Side-chain swaps in a minibinder for a helix-turn-helix protein

The target is a helix-turn-helix protein from Bacillota, or possibly one domain of it: MGDKKEELKNQIETLKNIRTDLGLNRKQFSEYMDIPIRTLEEWEAGRRKMPDYVLRLILYYSKMEKILDDRGSVRREDIDGAE

The site is mostly helical, with some adjoining loops, and mixes aromatic and aliphatic side chains with charged ones. The starting binder has 64 residues in three helices: SELEAAAEQAKGMSLEYAELMREIIYKMFDKMQERTGGNPPPELEELIKKVLREADLEVRIVAQ

All structures and binding outcomes here are computed, and none has been tested by experiment. Each round swaps binder residues in the best design so far, and swaps carry forward only when they improve on it.

What does I48→P + V51→D do in binder helix 3, where both old residues touch target L57 and V51 also meets target Y53? Predicted affinity rises, and both swaps are kept. P48 reaches target L57 and Y60, while D51 stays against target Y53 and forms a salt bridge with R56. That charge pair is a plausible cause, though neither swap is tested alone.

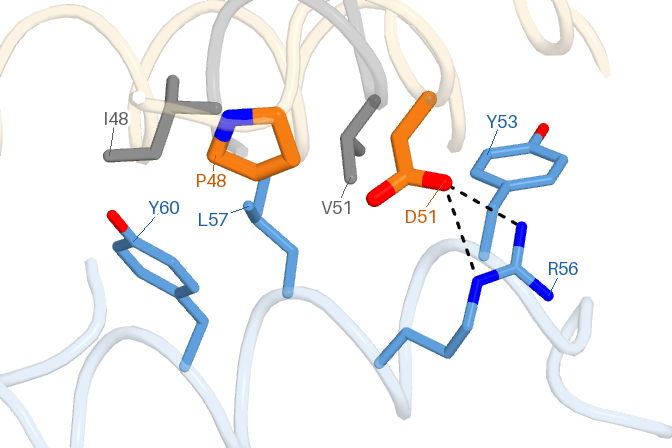
V51→D and I48→P beside target Y53, R56, L57 and Y60, with old side chains gray, new ones orange and target residues blue. Only one of the repeated predictions is pictured each time, with dashes for its possible hydrogen bonds; the text counts only contacts that most of the models share.

How does E45→D + E58→R fare, given that E45 hydrogen-bonds through its backbone to target Y60 and E58 both touches and hydrogen-bonds to target Y53? Predicted affinity is about the same, so neither is adopted. D45 retains the backbone bond, and R58 rests on target Y53 without a hydrogen bond, suggesting that this one is dispensable.

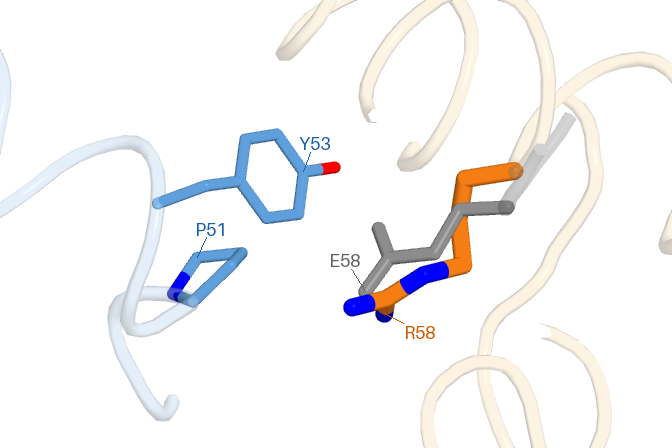
E58→R with target P51 and Y53.

Binder Q9 lies against target P51, while binder D51 contacts target Y53 and R56. What follows from Q9→I + D51→Y? The variant is predicted to bind more weakly. I9 touches target P51 and Y53, and Y51 lies along target Y53, R56 and L57. The salt bridge is gone, which may cost more than the added packing repays.

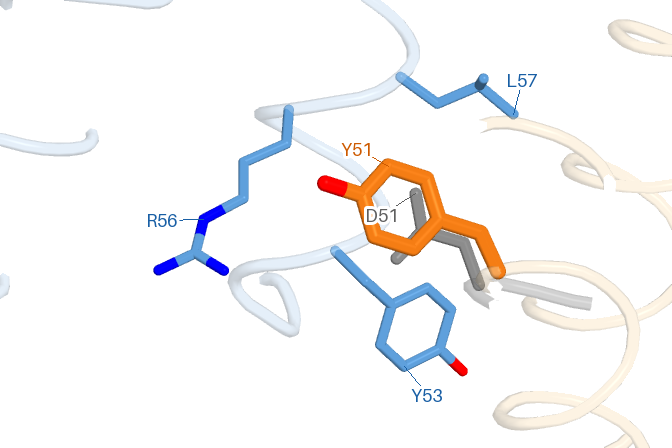
D51→Y with target Y53, R56 and L57.

What about P48→L + E58→W, replacing the proline against target L57 and Y60 and the glutamate bonded to target Y53? Predicted affinity falls sharply. L48 touches only target L57, W58 meets target Y53, and binder M32 loses target L57 and Y60. The larger side chains may keep the helices from seating closely.

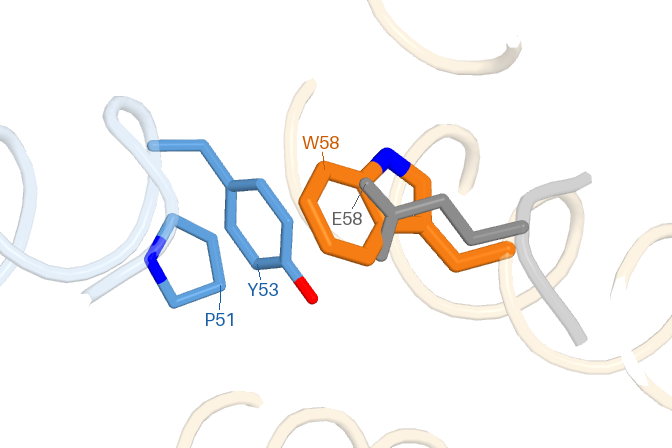
E58→W with target P51 and Y53.

In binder helix 2, I25 sits against target Y53 and L57. What is the effect of I25→S? This design is predicted to bind more tightly and becomes the best design so far. S25 only grazes target Y53, V54 and L57, but binder D51 now packs against target R56 and L57. Removing bulk probably lets neighboring residues settle onto the target.

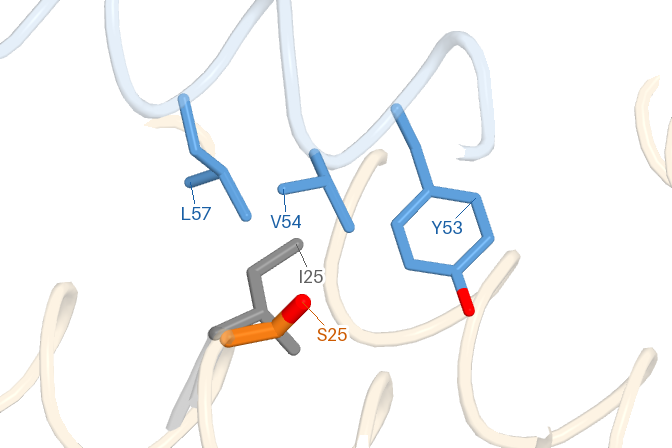
I25→S with target Y53, V54 and L57.

Where does M28→I + P48→S + E58→V lead? Beforehand, M28 touches target I35, L57, I58 and Y61, P48 touches target L57 and Y60, and E58 bonds to target Y53. Predicted affinity rises, and all three carry forward. I28 fits against target M33, L57 and I58, S48 makes only faint contact, and V58 leans on target Y53. Binder Q9 also gains a hydrogen bond to target D52. Compact side chains may fit better, but the credit cannot be divided.

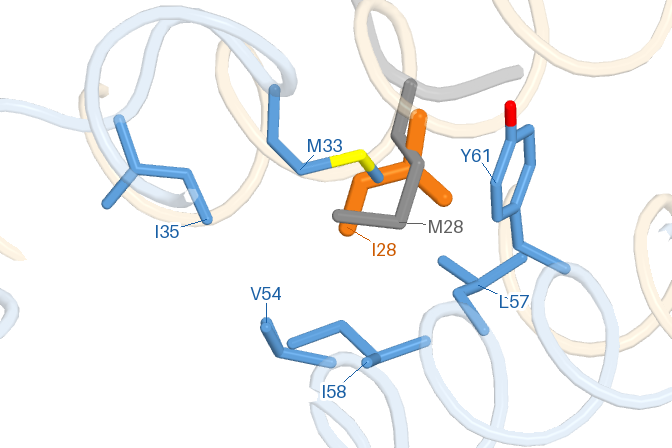
M28→I among target M33, I35, V54, L57, I58 and Y61.

Binder Y17 hydrogen-bonds to target W43 and the K49 backbone and touches R48. Binder R35 lies along target M64, E65 and L68, pairing with the glutamate. How does Y17→L + R35→K compare? It is predicted to bind far more weakly. K35 preserves the salt bridge, whereas L17 merely brushes target R48. Losing the tyrosine's hydrogen bonds is the likelier cause.

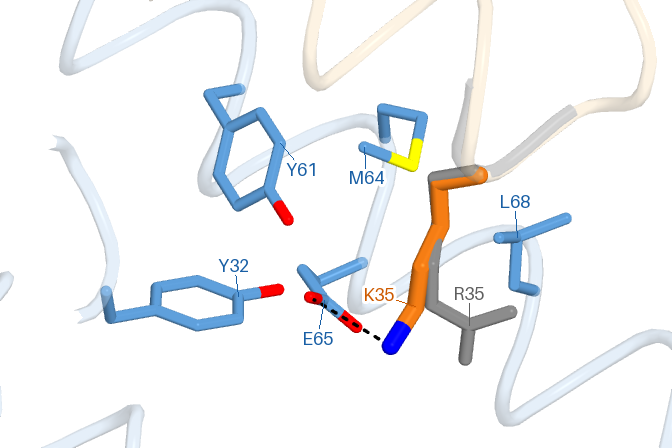
R35→K with target Y32, Y61, M64, E65 and L68.

What if Y17→D + D51→I replaces that same tyrosine along with the aspartate paired to target R56? Predicted affinity falls. D17 forms a salt bridge with target R48, and I51 contacts target Y53, R56, L57 and Y60. These gains apparently fail to offset the lost tyrosine bonds and the bridge to target R56.

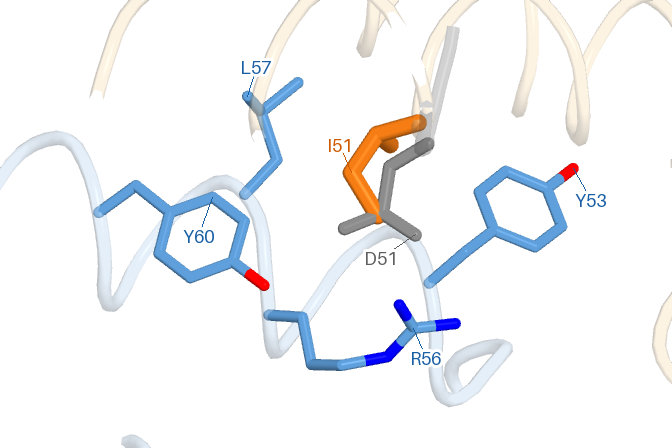
D51→I with target Y53, R56, L57 and Y60.

What comes of K11→R + K27→S + E46→A, where only K27 has a steady partner, in a salt bridge with target D34? Predicted affinity hardly moves, and the swaps are left behind. S27 hydrogen-bonds to target D34 and the M33 backbone, perhaps compensating for the bridge. Binder R11 and A46 make no lasting contact.

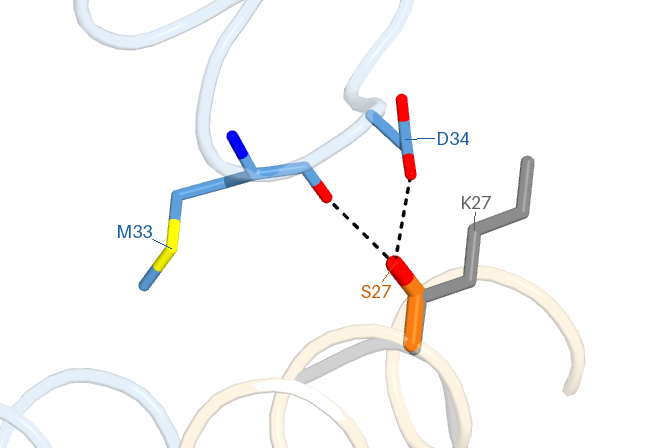
K27→S with target M33 and D34.

Binder M21 nestles among target W43, P51, Y53 and V54, and binder A55 and V58 both touch target Y53. What does M21→L + A55→L + V58→W bring? A large fall in predicted affinity follows. L21 loses target Y53, while L55 and W58 still touch it and W58 adds target P51. Crowding around that tyrosine is plausible, as is a poorer fit for the branched leucine at 21.

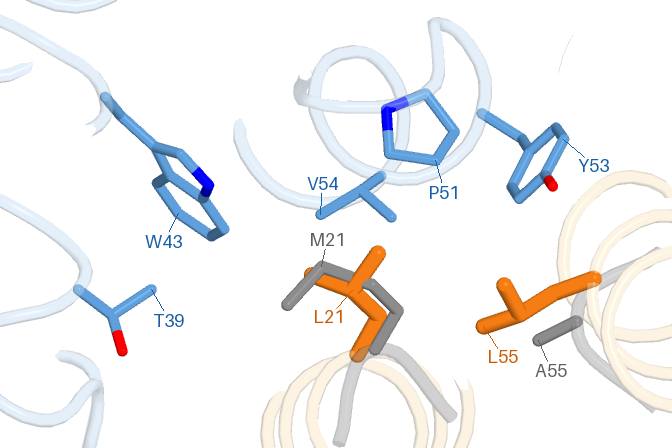
M21→L and A55→L with target T39, W43, P51, Y53 and V54.

How does the binder respond to I24→Y + T36→F, when I24 covers target I35, P36 and W43 and T36 touches target M64? It is predicted to bind more weakly. Both rings retain those partners and F36 adds target L68, but binder I28 loses target I58 and binder K31 loses packing with target Y32. The bulk may disturb the seating of helix 2.

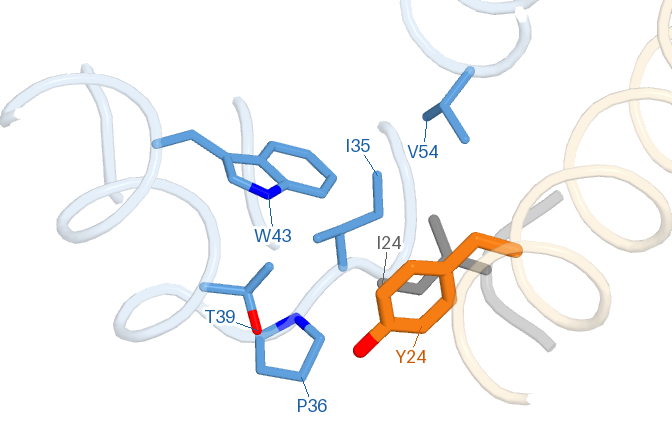
I24→Y with target I35, P36, T39, W43 and V54.

Binder M32 spans target Y60, Y61 and M64, and binder A55 faces target Y53. What happens with M32→I + A55→M? Predicted affinity falls. I32 no longer reaches target Y60. M55 still touches target Y53, but binder Q9 and M21 lose that ring. Shorter reach at 32 or extra bulk at 55 could be responsible.

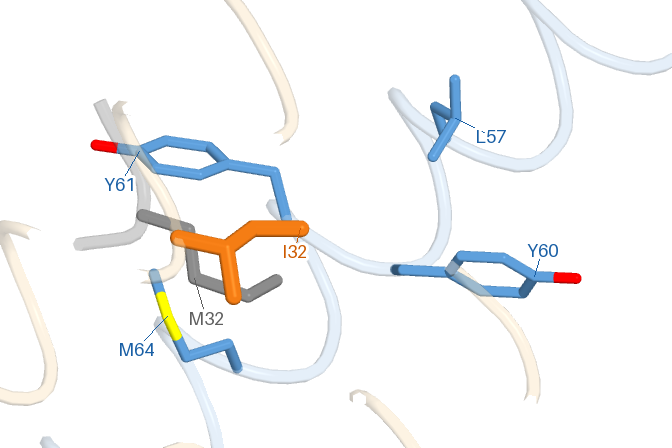
M32→I with target L57, Y60, Y61 and M64.

What does A55→E do alone, replacing the methyl group against target Y53? Predicted affinity falls steeply. E55 has no steady target contact, the binder shifts position, and its Q9 loses the hydrogen bonds to target D52. Together with the leucine and methionine variants, this suggests that position 55 has little room, and a charge beside the ring may add to the cost.

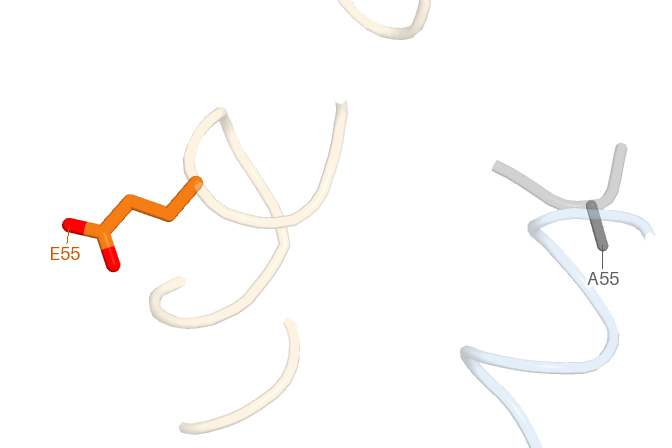
A55→E with the old binder laid onto the new pose and no target residue near enough to draw.

Binder I28 touches target M33, L57 and I58, while binder E54 touches target Y53 and pairs with R56. How does I28→L + E54→Q turn out? Predicted binding is essentially unchanged, and the best design so far stands. L28 has the same partners, and Q54 keeps target Y53 but loses the salt bridge. Either aliphatic residue seems to serve at 28.

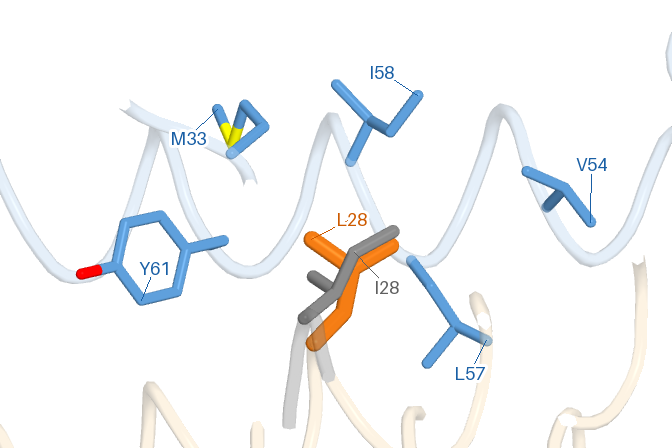
I28→L with target M33, V54, L57, I58 and Y61.

And E54→I alone, replacing that glutamate beside target Y53 and R56? Predicted affinity holds about level, so E54 stays. I54 touches target Y53 without a salt bridge. That bridge seems to add little, perhaps because binder D51 already pairs with target R56.

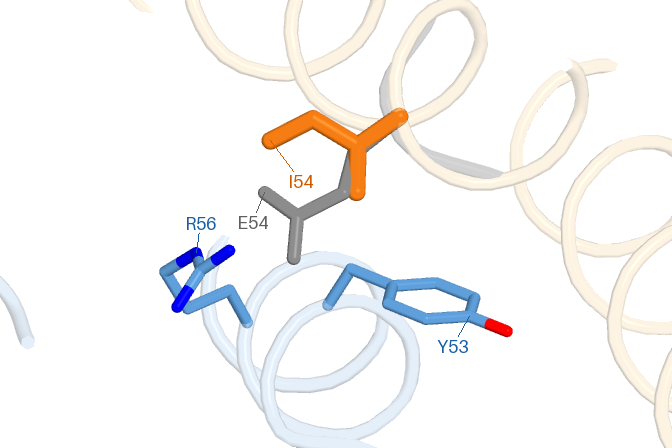
E54→I with target Y53 and R56.

What results from M32→W + R35→V, with M32 against target Y60, Y61 and M64 and R35 against target M64, E65 and L68? The design is predicted to bind much more weakly. W32 keeps the methionine's partners, but V35 touches only target Y61 and M64, and binder L44 loses target Y60. The missing salt bridge to target E65 and the bulky indole could both contribute.

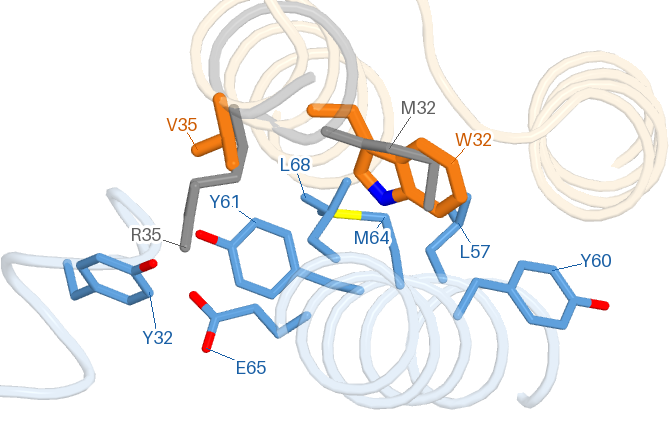
R35→V and M32→W with target Y32, L57, Y60, Y61, M64, E65 and L68.

The best design overall comes from the sixth round. It differs from the start by I25→S + M28→I + I48→S + V51→D + E58→V and is predicted to bind far more tightly: SELEAAAEQAKGMSLEYAELMREISYKIFDKMQERTGGNPPPELEELSKKDLREADLVVRIVAQ

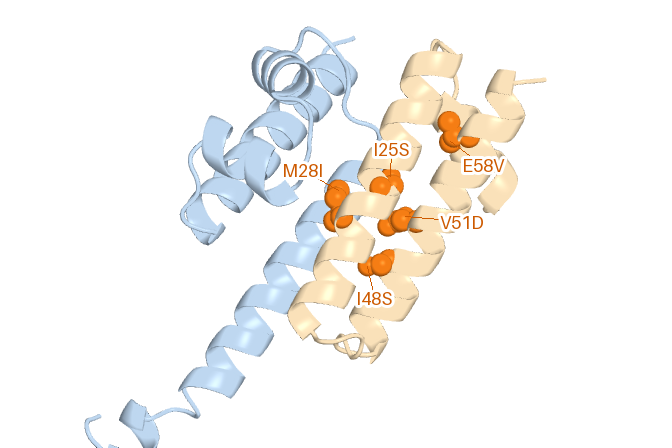
The final complex, with the target pale blue, the binder pale orange and side chains that differ from the start as orange spheres.

Against this target, the predictions favor a moderately sized hydrophobic face on binder helix 2: M21 and I24 near target W43, isoleucine or leucine at 28 against target L57 and I58, and M32 reaching target Y60, Y61 and M64. Around that face they favor polar anchors, with binder Y17 bonding to target W43 and K49, binder R35 pairing with target E65, and binder D51 with target R56. Most of these preferences are inferred from combined swaps.

Single swaps give the clearest support for keeping binder positions 25 and 55 small, as serine and alanine, and show that 54 can do without its charge. Binder position 27 also appears tolerant, and compact residues suit 48 and 58. The predictions argue against glutamate or added bulk at 55, large aromatics at 24, 32 or 58, and trading the polar anchors for hydrophobic contact.